The target is large ribosomal subunit protein uL6 from Candidatus Dojkabacteria.

Target sequence: MSKIGQMPIKFDSSKVKIKIEDGGDYHYLLVTVEGPLATQTLSVRKGVTIKIENDEVIVDKKSDTVTGKSYHGLYRSLIANMVQGVTEGFERKLEIHGTGYRGELKSNRKLELKLGFSHIVHYEAREGVELIMEDQEKITVKGTDKQLVGQTAAEIRELRKPEPYKGKGIRYADEQVKRKSGKSGATS

Starting minibinder sequence: MKDYKFPLVTDPNGIPYKLYMTNDADLHKEMKKDLKKYAKENDGELIELINEVPGEKAFYKLLLILPD

None of these binders has been made or tested, so every structure and binding effect is a computed prediction.

## E48I/I50D

The binder's E48 and I50 lie in its third strand, which pairs through backbone hydrogen bonds with the target's S43 and T41. Does E48I/I50D give better predicted affinity than the starting sequence?

No, poorer affinity, so it is dropped. The strand pairing survives, but position 48 loses a further hydrogen bond to S43, and binder K36 loses its salt bridge to target D25. Aspartate is a poor strand former and may unsettle this edge, though either substitution could be responsible.

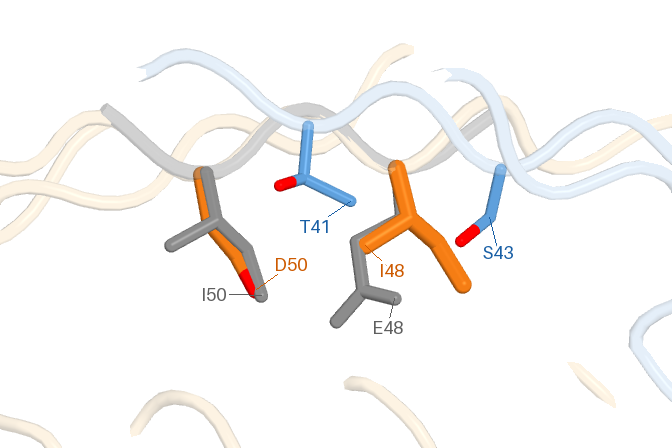
E48I/I50D is shown beside target T41 and S43, with old side chains gray, new ones orange and target residues blue. These views use one predicted model apiece and draw its polar contacts as dashes; only those that persist from model to model count as bonds in the text.

## N23Q/L49H

Binder N23, in a loop, touches target E127 and hydrogen-bonds to its backbone, while L49 in the third strand rests against target Q40, L42 and M82. Is N23Q/L49H predicted to weaken binding?

No, binding looks unaffected, and the parent sequence stays. Q23 still touches E127 but loses the hydrogen bond. H49 keeps leucine's neighbors and adds a hydrogen bond to Q40, so the changes may offset each other.

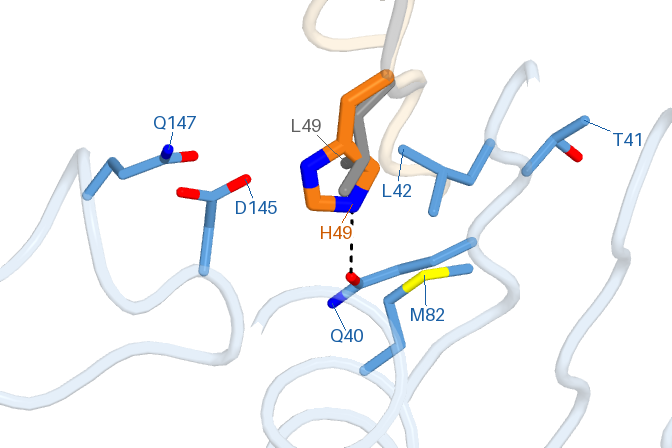
L49H is shown with target Q40, T41, L42, M82, D145 and Q147.

## M1Y/D11F

Binder M1 makes no lasting contact with the target, and D11 in the first strand lies against target L74. Is M1Y/D11F a predicted gain, a loss or neutral?

A loss, and it is set aside. Y1 is equally detached, and F11 still meets L74. Phenylalanine would seem a natural partner for leucine, and the contacts do not explain the decline. Perhaps aspartate helps shape the adjoining binder loop.

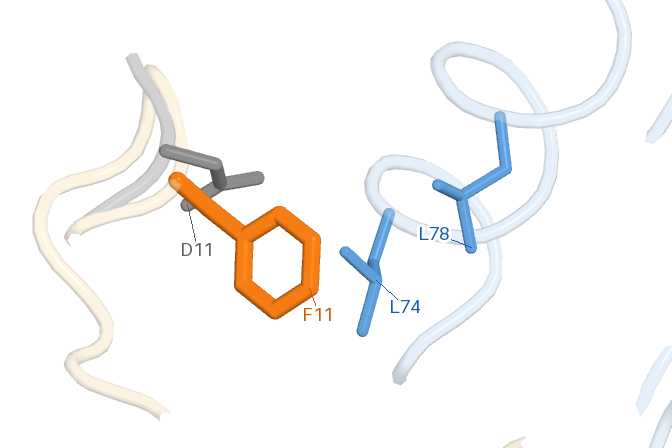
D11F is shown with target L74 and L78.

## P7V/K57R

Binder P7, in the first strand, only grazes target Q151. K57, in a loop, lies against target E127 and hydrogen-bonds to it through the backbone. Would P7V/K57R be expected to outcompete the parent sequence for the target?

Yes, plausibly it would, and it becomes the parent sequence. V7 settles against Q151 and R57 trades the hydrogen bond for a salt bridge with E127, although binder M21 loses contact with target L148. Valine suits a strand better than proline, which may help, but the credit belongs to the pair.

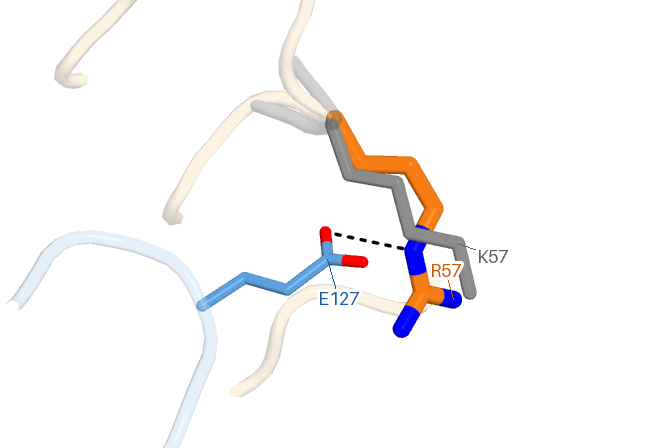
K57R is shown with target E127.

## E48Y/F59V

Binder E48 bonds through its backbone to target S43, and F59 in the fourth strand covers target D145 and L148. Is the E48Y/F59V mutant predicted to be a stronger binder than the parent sequence?

No, weaker, so neither substitution is kept. Y48 preserves the hydrogen bonds and adds packing against target L30 and S43. V59 reaches L148 but no longer D145, and binder E45 loses its hydrogen bond to target Y75. Valine may be too short here, though the tyrosine could also be at fault.

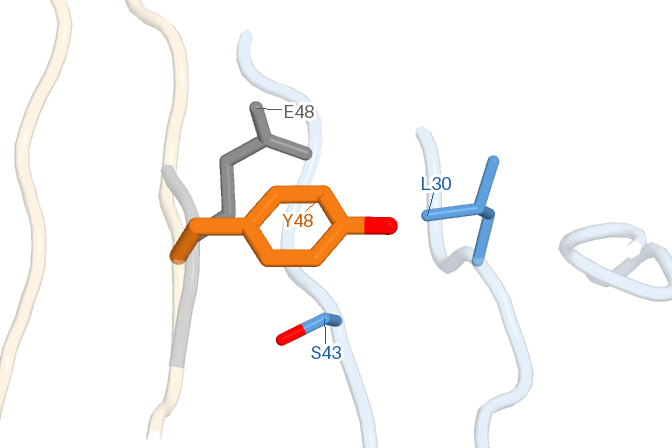
E48Y is shown with target L30 and S43.

## L46I/R57H

Binder L46, in the third strand, brushes target Y28 and S43, while R57 forms its salt bridge with target E127. Does L46I/R57H improve on the predicted affinity of the parent sequence?

No, affinity is about equal, and the parent sequence stands. I46 remains marginal. H57 replaces the salt bridge with hydrogen bonds to E127, which may compensate, although binder E56 now sits near that like charge.

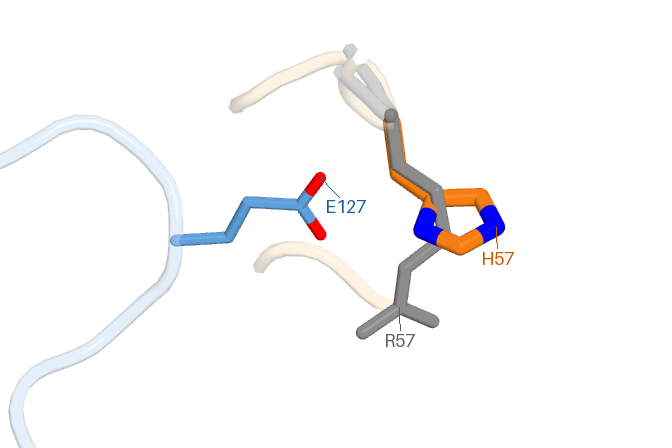
R57H is shown with target E127.

## P16K/F59L

Binder P16, in the second strand, has no steady partner on the target, and F59 lies across target D145 and L148. Does P16K/F59L weaken binding in the model?

No, it strengthens it, and this mutant becomes the parent sequence. K16 stays clear of the target, while L59 keeps both contacts, which valine did not. Elsewhere, binder D11 regains target L74, and binder N13 packs against and hydrogen-bonds to target G73. Removing proline may let the strand and nearby loop sit better, or leucine may simply fit well; this mutant cannot separate the two.

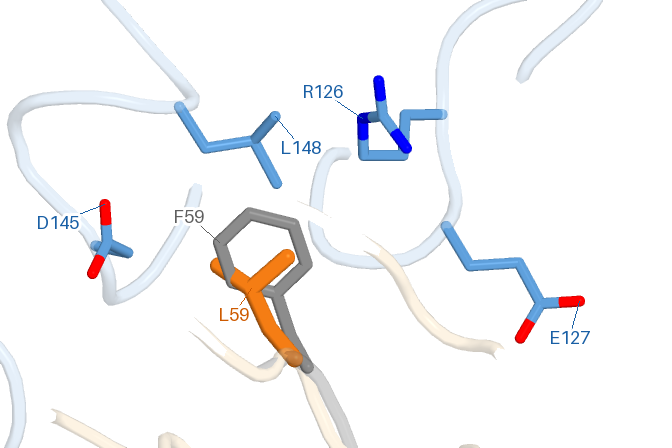
F59L is shown with target R126, E127, D145 and L148.

## D43E/E52A

Binder D43 sits in a loop with no lasting target contact, and E52 in the third strand pairs with the backbone of target T39. Does the model make D43E/E52A a gain, a loss or neutral?

Neutral, so nothing is carried forward. E43 also lacks a partner, and A52 keeps the pairing, though binder E45 loses its bond to target Y75. A backbone hydrogen bond needs no particular side chain, which probably explains the tolerance at position 52.

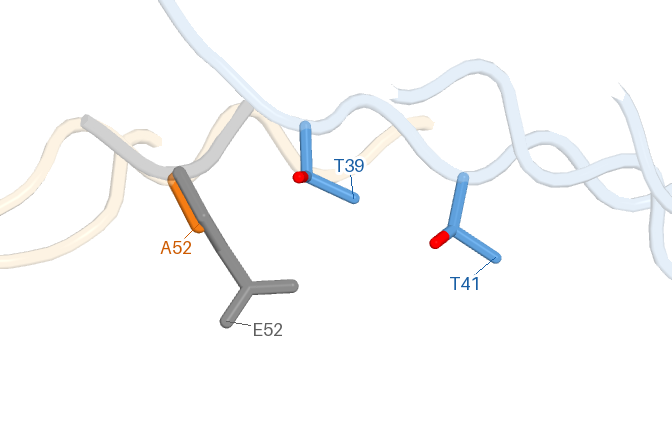
E52A is shown with target T39 and T41.

## K36R/E48R

Binder K36, in the helix, now only skims target D25, while E48 holds target S43 through its backbone. Should we expect K36R/E48R to outcompete the parent sequence?

Plausibly not; they look evenly matched, and the parent sequence remains. R36 has no steady contact, and R48 keeps the hydrogen bonds while leaning on S43. Even with the charge reversed, the strand pairing holds, which suggests the backbone does the work there.

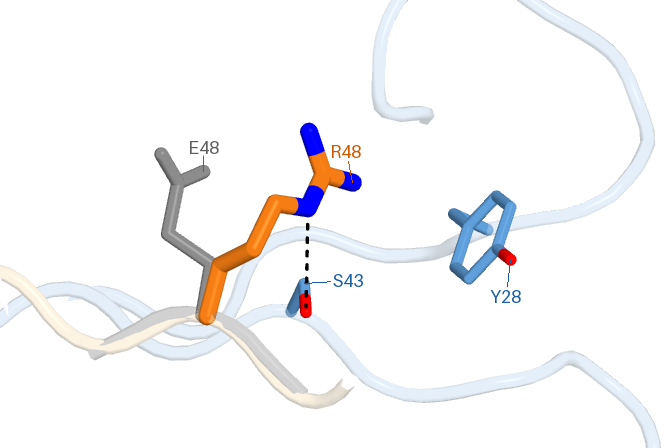
E48R is shown with target Y28 and S43.

## L46M/R57V

Binder L46 makes only glancing contact with target S43, and R57 pairs its charge with target E127. Is L46M/R57V a stronger binder in the prediction?

No, it is equivalent and is not adopted. M46 is just as peripheral. V57 touches E127 without a salt bridge, and binder N23 recovers its hydrogen bond to that residue's backbone. With both histidine and valine tolerated, the salt bridge appears dispensable.

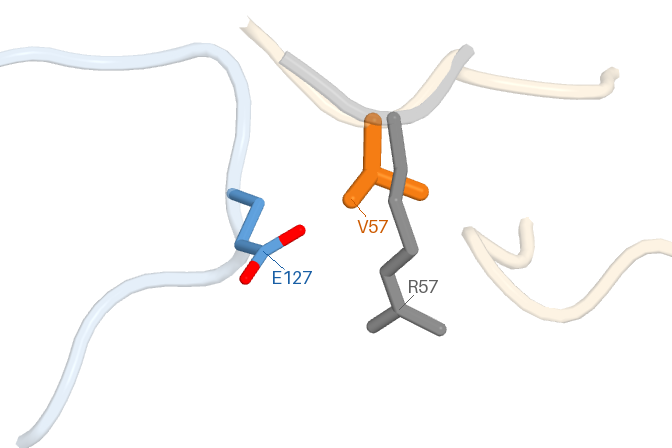
R57V is shown with target E127.

## I15L/E52L

Binder I15, in the second strand, nestles against target Y71 and L74, and E52 pairs with target T39. Does I15L/E52L offer better computed affinity than the parent sequence?

No, about the same, so we keep the parent sequence. L52 preserves the backbone pairing. L15 holds L74 but lets go of Y71, and binder N13 loses target G73 and S77. These contacts seem to matter little individually, or their loss is offset in some unseen way.

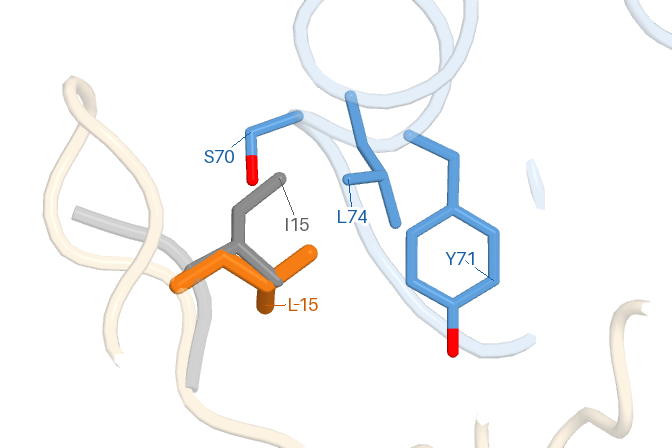
I15L is shown with target S70, Y71 and L74.

## M21K/N51E

Binder M21, in the second strand, packs against target L148 and Q151 and bonds through its backbone to target R126. N51, in the third, hydrogen-bonds to target Q40 and T144. Should M21K/N51E be expected to weaken binding?

Yes, and it is discarded. E51 keeps both hydrogen bonds, but K21 barely reaches the target. Binder Y17 loses its bond to target Q147, and binder L59 and K61 lose packing on target L148 and D145, respectively. A charge in place of methionine probably loosens this patch, though E51 also brings an acid near D145.

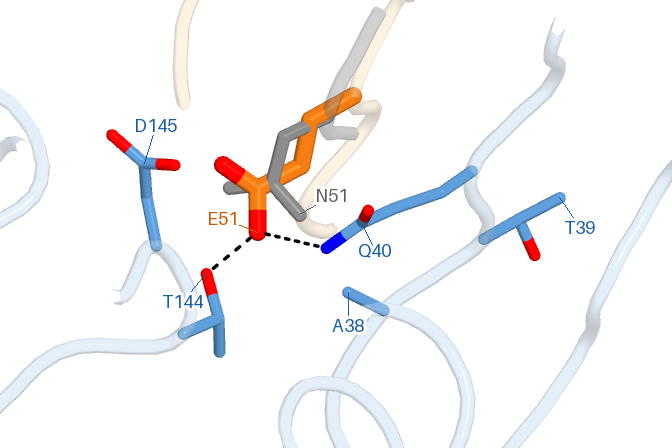
N51E is shown with target A38, T39, Q40, T144 and D145.

## N13D/E45R

Binder N13, in a loop, hydrogen-bonds to target G73 and S77. Binder E45, in the third strand, lies against target R45 and Y71 and bonds to Y75. Is the predicted effect of N13D/E45R a gain, a loss or neutral?

Neutral, leaving the parent sequence in place. D13 loses the hydrogen bonds, and the binder's new arginine keeps the packing but faces the like charge of target R45. The contacts do not explain why this costs so little.

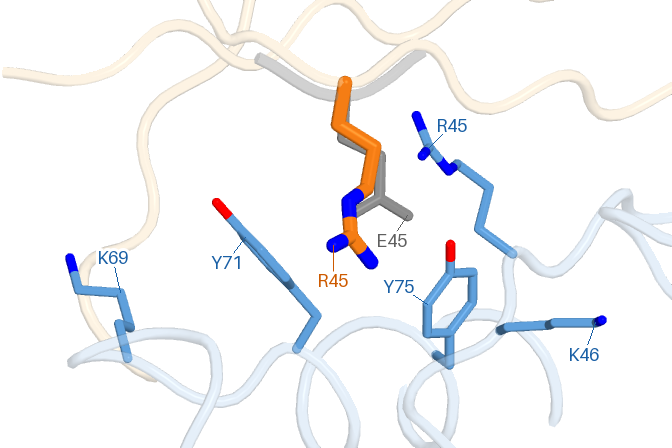
E45R is shown with target R45, K46, K69, Y71 and Y75.

## P12E/E52K

Binder P12, in a loop, has no stable target contact, while E52 meets target T39 backbone to backbone. Would P12E/E52K outcompete the parent sequence, according to the model?

Plausibly not; they look level, and the mutant is passed over. E12 gains a hydrogen bond to target S77 as binder N13 loses its own, probably an even trade. K52 keeps the strand pairing, as alanine and leucine did.

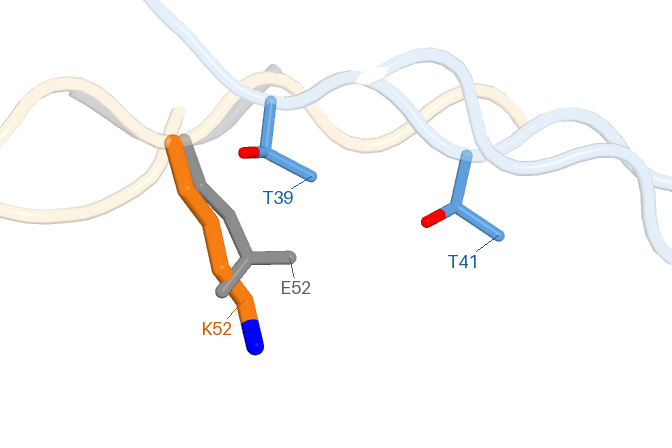
E52K is shown with target T39 and T41.

## K36R/E45D

Binder K36 just reaches target D25, and binder E45 contacts target R45, Y71 and Y75. Is K36R/E45D expected to bind more strongly than the parent sequence?

No, about equally, so it is not kept. R36 only grazes target D25 and Y28. D45 gives up the Y75 hydrogen bond and forms a salt bridge with target R45. Since arginine was also tolerated, charge at this position seems to count for little.

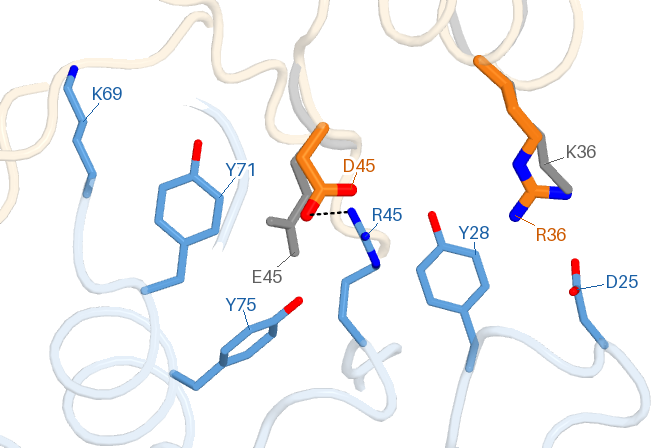
E45D and K36R are shown with target D25, Y28, R45, K69, Y71 and Y75.

## V9H/R57H

Binder V9, in the first strand, lightly touches target Q147, and R57 has its salt bridge to target E127. Does V9H/R57H raise predicted affinity?

No, it is about equal, and the parent sequence is unchanged. H9 packs against Q147, and H57 again hydrogen-bonds to E127. The added contacts may be balanced by binder E56 approaching E127 and binder N13 losing target S77.

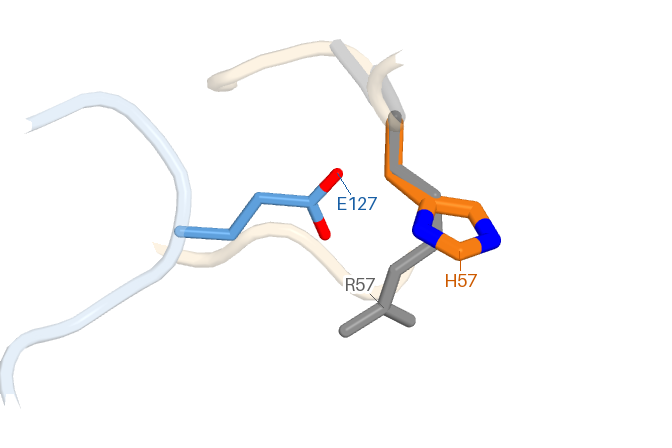
R57H is shown with target E127.

## What the target asks of a binder

The best design carries P7V/P16K/K57R/F59L and is predicted to bind far better than the starting one.

Final sequence: MKDYKFVLVTDPNGIKYKLYMTNDADLHKEMKKDLKKYAKENDGELIELINEVPGERALYKLLLILPD

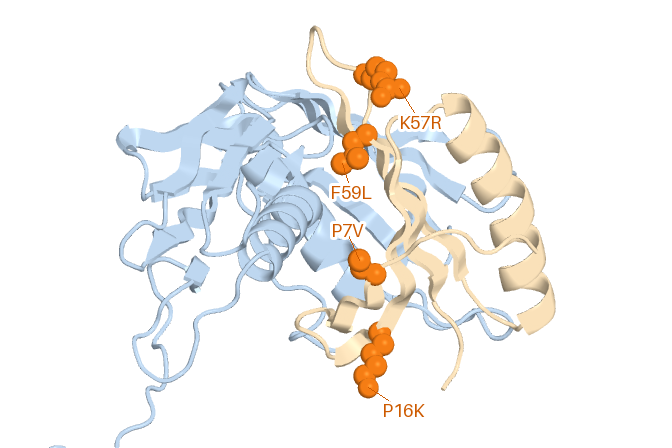
The final complex is shown with the target pale blue, the binder pale orange and the side chains that differ from the start as orange spheres.

The predictions favor a binder whose residues 48, 50 and 52 pair through their backbones with target S43, T41 and T39. Position 52 accepts varied side chains, while isoleucine is the safer choice at 50.

They also favor nonpolar packing beside that strand: binder I47 and L63 on target L78, I15 and I65 on Y71, and M21 and L59 on L148. Binder L49 meets target L42 and M82, though histidine is tolerated there. Polar support comes from binder N51 at target Q40 and T144, Y17 at Q147, and K61 at D145 and Q147. Several of these positions were never varied, so their roles rest on the modelled structure.

Both predicted gains replaced a strand proline, at 7 or 16, each alongside another substitution. Charge matching at binder positions 45 and 57 appears optional. The predictions argue against E48I/I50D, M1Y/D11F, E48Y/F59V and M21K/N51E as pairs, and the likeliest lessons are to keep aspartate out of position 50, a bulky ring out of 11, and short or charged side chains away from target L148.